Researcher: How does an antibody grip a surface where greasy side chains lie among charged ones and exposed backbone? The target is a stress-response A/B barrel domain-containing protein from an Actinomycetes bacterium.

Target: MLSVRWKAGAAATERGARLMAATEARFGRYRDLPGVAIAALRLRRSWPTLDGAVALSLAAQPLKRTTRSISVWQSEEHLLAFLHSPAHLAIVRRYRGRLSIRSVIWSSGSFNPACARDEAERHLSD

Starting antibody Fv: VH: EVQLVESGGGLVQPGGSLRLSCAASGFRIRHRGMSWVRQAPGKGLEWVSVIGYDGSIHYADSVKGRFTISRHNSKNTLYLQMNSLRAEDTAVYYCARSQFYGLVWGQGTTVTVSS VL: DIVMTQSPSFLSASVGDRVTITCRASQGPEYNYVAWYQQKPGKAPKLLIYATDILESGVPSRFSGSGSGTEFTLTISSLQPEDFATYYCQQDYLSKGLTFGQGTKLEIK

A model of the two together, with the target as the first chain:
């Protein structure tokens, strides 16, 4: 698993319960991997200014033709606003029909970056 | 393949109770927003209740205090307990899962409230 | 609370016609994306379009969606016999509940 460091979001220092979302995308062609990775890294760059975002982790397993994201939010409303944002929908439109997606969402009393990737793996394997 | 299968509908008298079940397969309901939506004969779609992604629960005003939504994560099943039923509760009841964009629907179960 | 109002409530058209169904939201733009569903008698609704203008997988390209702010449209560019159904718009991502338009019944002329 190739991964980048956790990116802090606009709400990184806010307190309270966290909504955790992990998404695994599998693509049918290796040549779609670089484009998806670049698009994800561009989104990651915006995380410090994204309303209600606490953190973001991105990873890839090129041999399995998969990417994984873990995003951490103050609330369900913030997650849903991001999912409907023009930037995110542009990615959805570009890769529509070229990826299969699996997602898990859970609540936590706090965000611990040391444990969150293993927690996401357990939920994705559920 | 994602499937939602409702059960527990039937004929009940006014003031009676029913419990609807929605068995989910192909995904874990603990990771999704889940809703009940109903449709009275010849009428449009009416939202009834939701458990949100964060586990929060909301009801339409027309059923608040009478209906209770719940889920059993290990059984992967969503429930709707319906008490103090009225004639206007007569409808097909659909279980629905939120995708991030739109809904995936079950096949529906019919509830008839009649003397 | 957002109210979704569809027009027309009833539409009679012929095979090959272009039809447009409008959905209007009572409140403006934040989180105001719509989904469109097709429902045939005795069947559950089927998702056609999400996020206002993105076709669900397997939906024919004669279906299209558009809109912004409070006004949204579903267009069928050339009606086919299988398209005669009832169509619903829906507010797509409110965490506190779902809001449907009252429906548009599309019948053969």
């Amino acid at each position: 698993m190739l991964s980048v460091r956790w990116k802090a979001g606009a709400a990184a220092t806010e307190r309270g319960a966290r909504l955790m979302a992990a998404t695994e995308a599998r693509f049918g062609r290796y040549r779609d991997l670089p484009g998806v990775a670049i698009a994800a890294l561009r989104l990651r760059r915006s995380w410090p200014t994204l309303d209600g975002a606490v953190a973001l982790s991105l990873a890839a397993q090129p041999l399995k033709r998969t990417t994984r994201s873990i995003s951490v939010w103050q609330s369900e409303e913030h997650l849903l606003a991001f999912l409907h944002s023009p930037a995110h929908l542009a990615i959805v439109r570009r890769y529509r029909g070229r990826l299969s997606i699996r997602s898990v969402i859970w609540s936590s009393g706090s965000f611990n970056p040391a444990c969150a990737r293993d927690e996401a793996e357990r939920h994705l394997s559920d | 393949e994602v499937q939602l299968v409702e059960s527990g509908g039937g004929l009940v008298q006014p003031g009676g109770s029913l419990r609807l079940s929605c068995a989910a397969s192909g995904f874990r309901i603990r990771h999704r927003g889940m809703s009940w939506v109903r449709q009275a004969p010849g009428k449009g779609l009416e939202w009834v209740s939701v458990i949100g992604y964060d586990g929060s629960i909301h009801y339409a005003d027309s059923v608040k205090g009478r209906f209770t939504i719940s889920r059993h994560n290990s059984k992967n099943t969503l429930y709707l307990q319906m008490n103090s039923l009225r004639a206007e509760d007569t409808a097909v009841y659909y279980c629905a899962r939120s995708q991030f964009y739109g809904l995936v629907w079950g096949q529906g179960t019919t509830v008839t409230v009649s003397s | 609370d957002i109210v979704m109002t569809q027009s027309p409530s009833f539409l009679s058209a012929s095979v090959g016609d272009r039809v447009t169904i409008t959905c209007r939201a009572s409140q403006g733009p934040e989180y105001n994306y719509v989904a469109w569903y097709q429902q045939k008698p005795g069947k559950a609704p089927k998702l056609l379009i999400y996020a206002t203008d993105i076709l669900e997988s397997g939906v024919p390209s004669r279906f299209s969606g558009s809109g912004s702010g409070t006004e949204f449209t579903l267009t069928i560019s050339s009606l086919q016999p299988e398209d005669f159904a009832t169509y619903y718009c829906q507010q797509d991502y409110l965490s506190k509940g779902l809001t449907f338009g009252q429906g548009t019944k599309l019948e053969i002329k």

Modeller: The site spans helices, strands and loops. All structures and effects here come from computation, not experiment. H: and L: mark the antibody's heavy and light chains, target residues have no prefix, and numbering is sequential along each chain.

Researcher: The starting design is our baseline, and the first round is L:I54->E + L:S95->N. L:I54 in CDR-L2 rests against R93, and L:S95 in CDR-L3 grazes E76. Suppose I say this impairs recognition. True?

Modeller: True, predicted recognition is severely impaired. No reliable pose emerges, so contacts cannot explain why. An acid near an arginine evidently guarantees nothing.

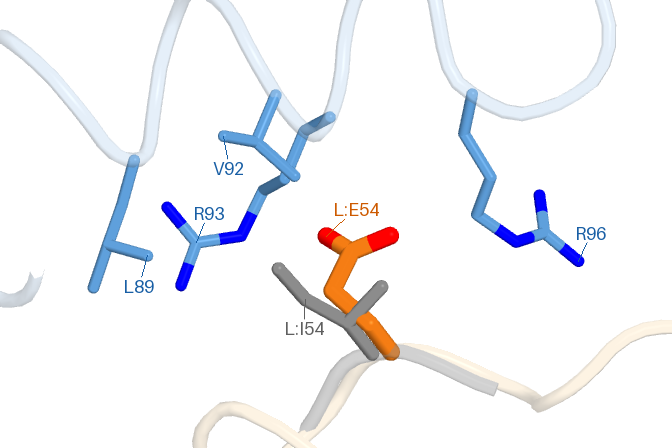
L:I54->E laid onto the baseline pose, with the old side chain gray, the new one orange, and target L89, V92, R93 and R96 blue. Only one of the repeated predictions is pictured each time, with dashes for its possible hydrogen bonds; some don't hold up in repeat predictions, and the text doesn't count them.

Researcher: H:D54 in CDR-H2 brushes S107, and the backbone of L:L55 hydrogen-bonds to R96. Would H:D54->L + L:L55->I be expected to bind less well than the baseline?

Modeller: No, about as well in the prediction, so the baseline stays. The leucine settles against L19 and S107, but the R96 bond goes and L:Y93 leaves L80. Gains and losses may cancel.

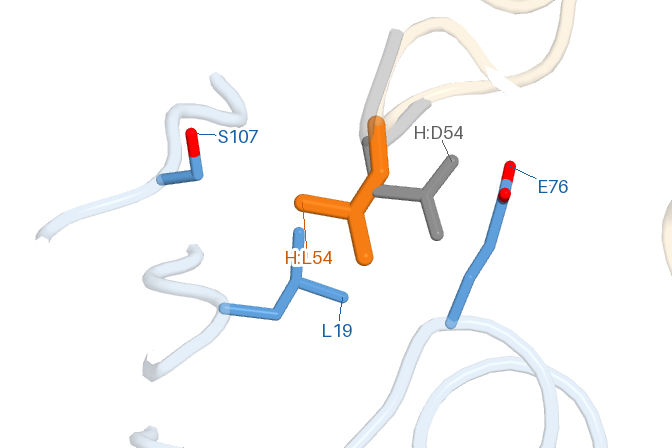
H:D54->L beside target L19, E76 and S107.

Researcher: H:H31 in CDR-H1 lies against V104 and H123 and hydrogen-bonds to the I105 backbone. L:D92 in CDR-L3 has no stable contact. Does H:H31->T + L:D92->L strengthen or weaken predicted binding?

Modeller: It is predicted to weaken it greatly. Threonine only skims I105, and the leucine finds no partner. H:R28 loses its salt bridge to D126, and H:Y101 lets go of L83. Threonine may be too short to hold the strand, though either change could contribute.

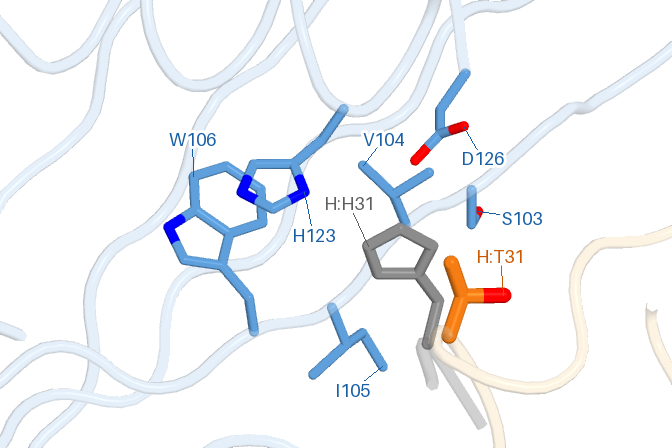
H:H31->T beside target V104, I105 and H123.

Researcher: L:I54->R + L:L55->F replaces the residues touching R93 and R96. Is predicted binding up, down or flat?

Modeller: Sharply down, with no dependable computed pose. Repulsion between the new arginine and the target's arginines is plausible, as is crowding by phenylalanine.

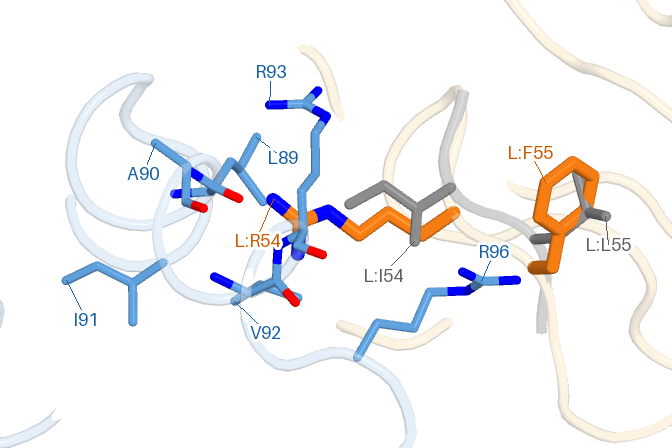
L:I54->R + L:L55->F laid onto the baseline pose near target V92, R93 and R96.

Researcher: H:Y53 in CDR-H2 leans on I105, as L:I54 does on R93. Does H:Y53->W + L:I54->D bind less well in the model?

Modeller: Yes, it is predicted to bind far less well, again without a trustworthy pose. Designs with either charge at L:54 fare badly, suggesting a need for nonpolar packing, although the bulky tryptophan may also hurt.

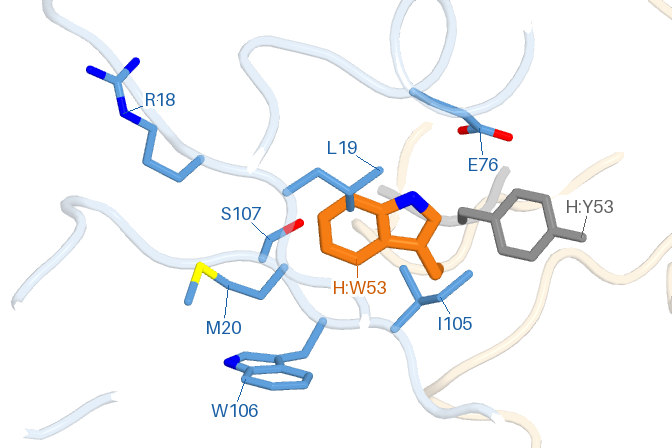
H:Y53->W laid onto the baseline pose near target L19, I105 and W106.

Researcher: H:H58 in CDR-H2 makes no lasting contact, while L:Y33 in CDR-L1 sits against H84. Will H:H58->R + L:Y33->N give stronger modelled engagement?

Modeller: Yes, stronger in the prediction, and this becomes the baseline. Asparagine still meets H84, and L:Y31 now reaches L80. A smaller side chain may let the loop settle onto the helix. The arginine has no steady partner, but its share is unknown.

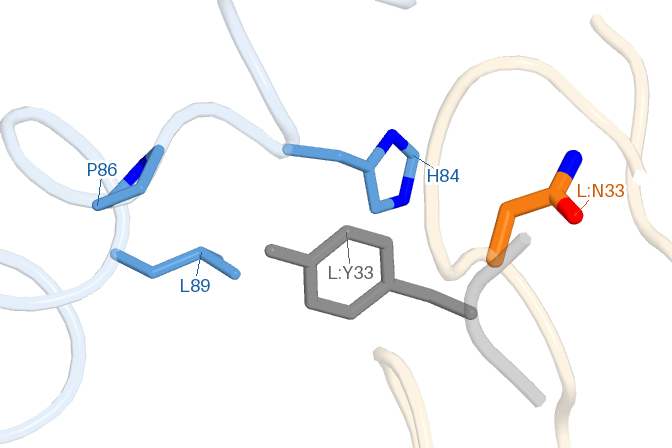
L:Y33->N beside target H84, P86 and L89.

Researcher: H:Y101 in CDR-H3 nestles among L83, H84, L89 and V92, hydrogen-bonding to H88 and the L83 backbone. L:L55 bonds to R96. Is it true that H:Y101->M + L:L55->E would impair recognition?

Modeller: True, predicted recognition is impaired. Methionine holds nothing steadily, glutamate only grazes R96, and L:L94 leaves I105. The site probably suits tyrosine's combination of a broad ring and a hydroxyl, both absent from methionine.

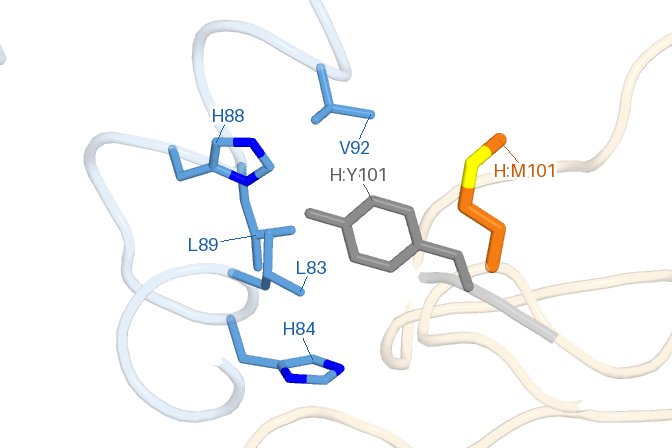
H:Y101->M beside target L83, H84, H88, L89 and V92.

Researcher: H:R32 in CDR-H1 touches S103 and bonds to its backbone. L:Y31 in CDR-L1 covers L80, A81 and H84. Would H:R32->N + L:Y31->F be expected to bind less well?

Modeller: Yes, less well, as computed. Phenylalanine keeps those contacts and adds E77, but asparagine loses S103. H:F100 shifts from the strand toward H84, H88 and L89, and H:Y101 loses its bond to L83. That rearrangement may be the cost, whichever change triggers it.

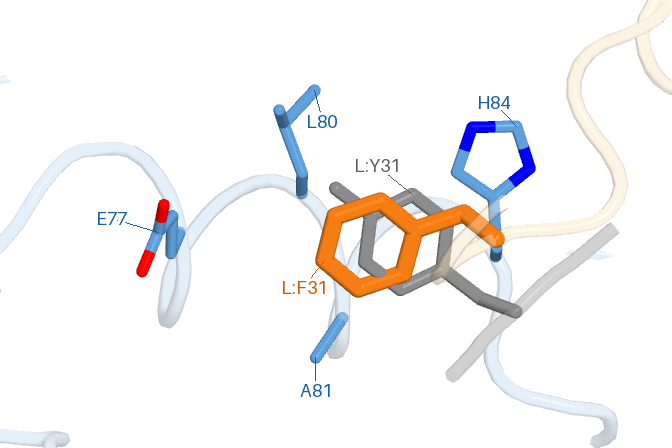
L:Y31->F beside target E77, L80, A81 and H84.

Researcher: H:Q99->D + L:D92->G alters CDR-H3 and CDR-L3 residues with no consistent target contact. Is it predicted to strengthen or weaken binding?

Modeller: It is predicted to strengthen it, and both changes join the baseline. Neither new residue engages the target, and L:L94 loses its I105 contact and backbone bond to E76. The contacts do not explain this gain.

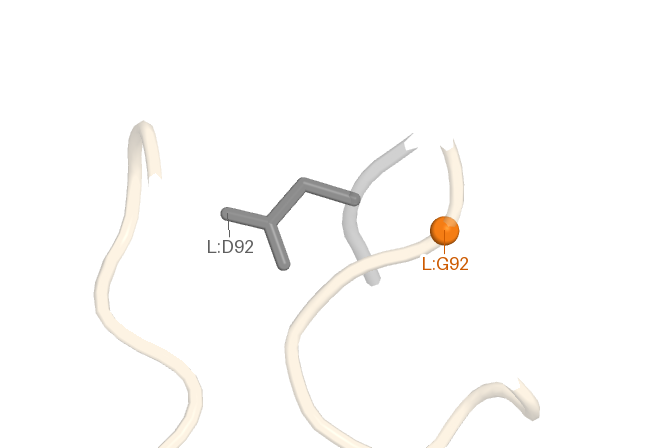
L:D92->G, with no target residue close enough to draw.

Researcher: Take H:R32->H + H:Y53->I + L:I54->V + L:L94->H. In the baseline, H:R32 bonds to the S103 backbone, H:Y53 spans L19, I105 and W106, L:I54 meets R93, and L:L94 in CDR-L3 touches E76 and L80. Up, down or flat?

Modeller: Predicted binding is flat, so none is kept. H:H32 releases S103, H:I53 retains only I105, and L:L55 loses its R96 bond. L:H94 hydrogen-bonds to E76, perhaps compensating. L:V54 still rests on R93, consistent with a nonpolar preference there.

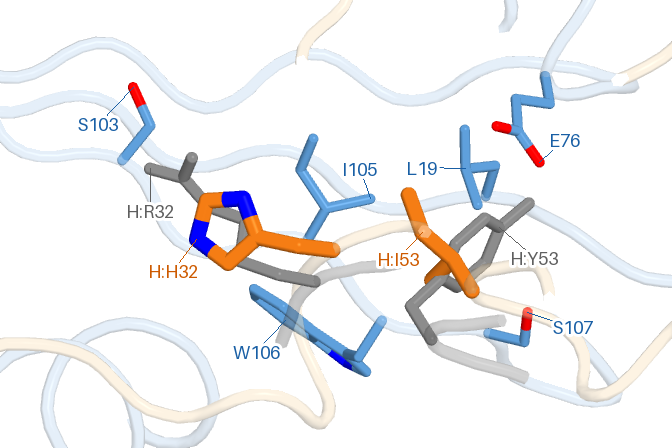
H:Y53->I + H:R32->H beside target L19, S103, I105 and W106.

Researcher: Now H:H31->V + H:Y101->G + L:L55->I + L:S95->F. The old residues all make hydrogen bonds: H:H31 to I105 and H123, H:Y101 to L83 and H88, L:L55 to R96, and L:S95 to E76. Does the modelled variant bind less well?

Modeller: Yes, it is predicted to bind much less well. All those bonds vanish. Valine still touches V104 and H123, and phenylalanine meets E76, but glycine holds nothing and H:F100 leaves the strand. Nonpolar contact seems a poor substitute here, though no single change can be blamed.

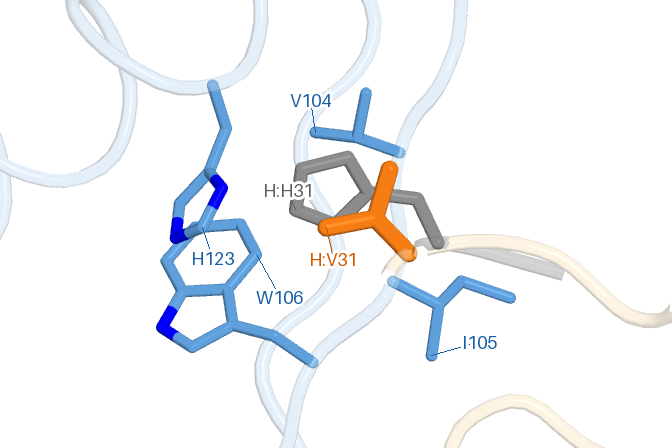
H:H31->V beside target V104, I105 and H123.

Researcher: H:R32 bonds to the S103 backbone, and L:K96 in CDR-L3 forms a salt bridge with E77. H:L103 in CDR-H3 and L:E30 in CDR-L1 lack steady partners. Will H:R32->Y + H:L103->I + L:E30->K + L:K96->S give stronger predicted engagement?

Modeller: Yes, stronger as modelled, making this the baseline. H:Y32, L:K30 and L:S96 merely brush S103, E77 and E76 respectively, and H:I103 stays unengaged. However, H:H31 gains packing against I105, L:Y93 meets L80, and the H:F100 backbone bonds to H84. These indirect gains may outweigh the losses, which include the salt bridge and the bond from H:H31 to H123.

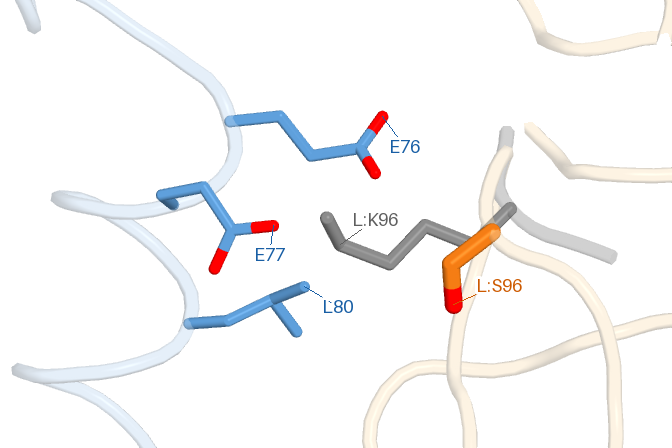
L:K96->S beside target E76, E77 and L80.

Researcher: H:D54 skims S107, and L:Y31 covers L80, A81 and H84. Suppose I say H:D54->Q + L:Y31->H impairs recognition. True?

Modeller: True, computed recognition suffers. Glutamine hydrogen-bonds to S107 and histidine keeps the helix contacts, but H:Y53 loses W106, H:F100 loses S103, and L:Y93 loses H84. A local gain may come at its neighbours' expense.

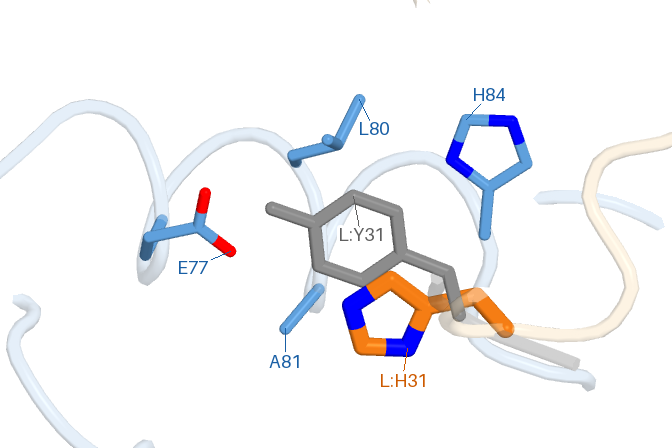
L:Y31->H beside target E77, L80, A81 and H84.

Researcher: H:H31 contacts V104, I105 and H123 and bonds to the I105 backbone. Framework residue L:Y50 lightly touches V92 and R96. Would H:H31->Q + L:Y50->I be expected to bind less well?

Modeller: Yes, far less well in the prediction. Isoleucine lies against R96. Glutamine keeps V104 but bonds to the backbone of H123 instead of I105. Every replacement of H:H31 loses that I105 bond, suggesting it matters, though each comes with other changes.

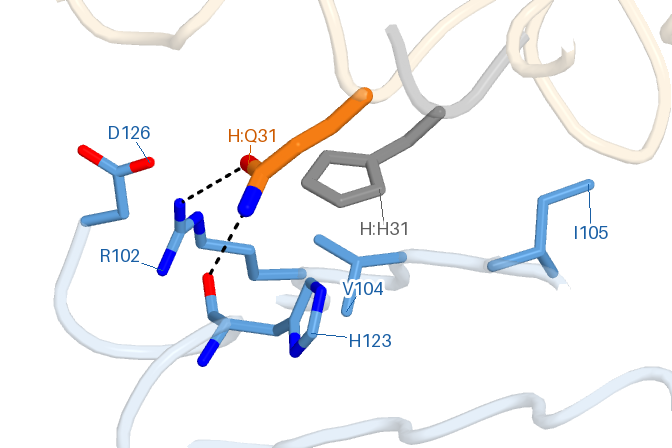
H:H31->Q beside target V104, I105, H123 and D126.

Researcher: Which design comes out best overall?

Modeller: The one carrying H:R32->Y + H:H58->R + H:Q99->D + H:L103->I + L:E30->K + L:Y33->N + L:D92->G + L:K96->S. It is predicted to bind far better than the start, with a confidently modelled interface.

Its sequence: VH: EVQLVESGGGLVQPGGSLRLSCAASGFRIRHYGMSWVRQAPGKGLEWVSVIGYDGSIRYADSVKGRFTISRHNSKNTLYLQMNSLRAEDTAVYYCARSDFYGIVWGQGTTVTVSS VL: DIVMTQSPSFLSASVGDRVTITCRASQGPKYNNVAWYQQKPGKAPKLLIYATDILESGVPSRFSGSGSGTEFTLTISSLQPEDFATYYCQQGYLSSGLTFGQGTKLEIK

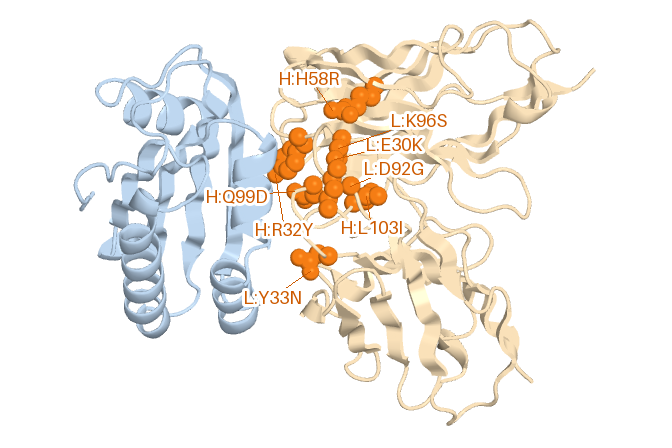
The whole final complex, with the target pale blue, the binder pale orange, and side chains that differ from the start as orange spheres.

Researcher: What does this target want from a binder?

Modeller: Along the strands, the predictions favor histidine at H:31 bonding to the I105 backbone, with hydrophobic packing from H:Y53 and H:F100. On the helices, they favor tyrosine at H:101 for L83 and H88, tyrosine at L:31 over L80 and A81, and small polar residues, L:N33 and L:S95, bonding to H84 and E76. L:Y93 and L:L94 add cover over L80. Opposite charges pair H:R28 with D126 and L:D53 with R93, while L:54 suits isoleucine or valine.

They disfavor designs that put charge at L:54 or replace H:H31, H:Y101 or L:Y31. Since changes always come in groups, these assignments are inferences. The predicted gains come from keeping those anchors and adjusting the residues around them.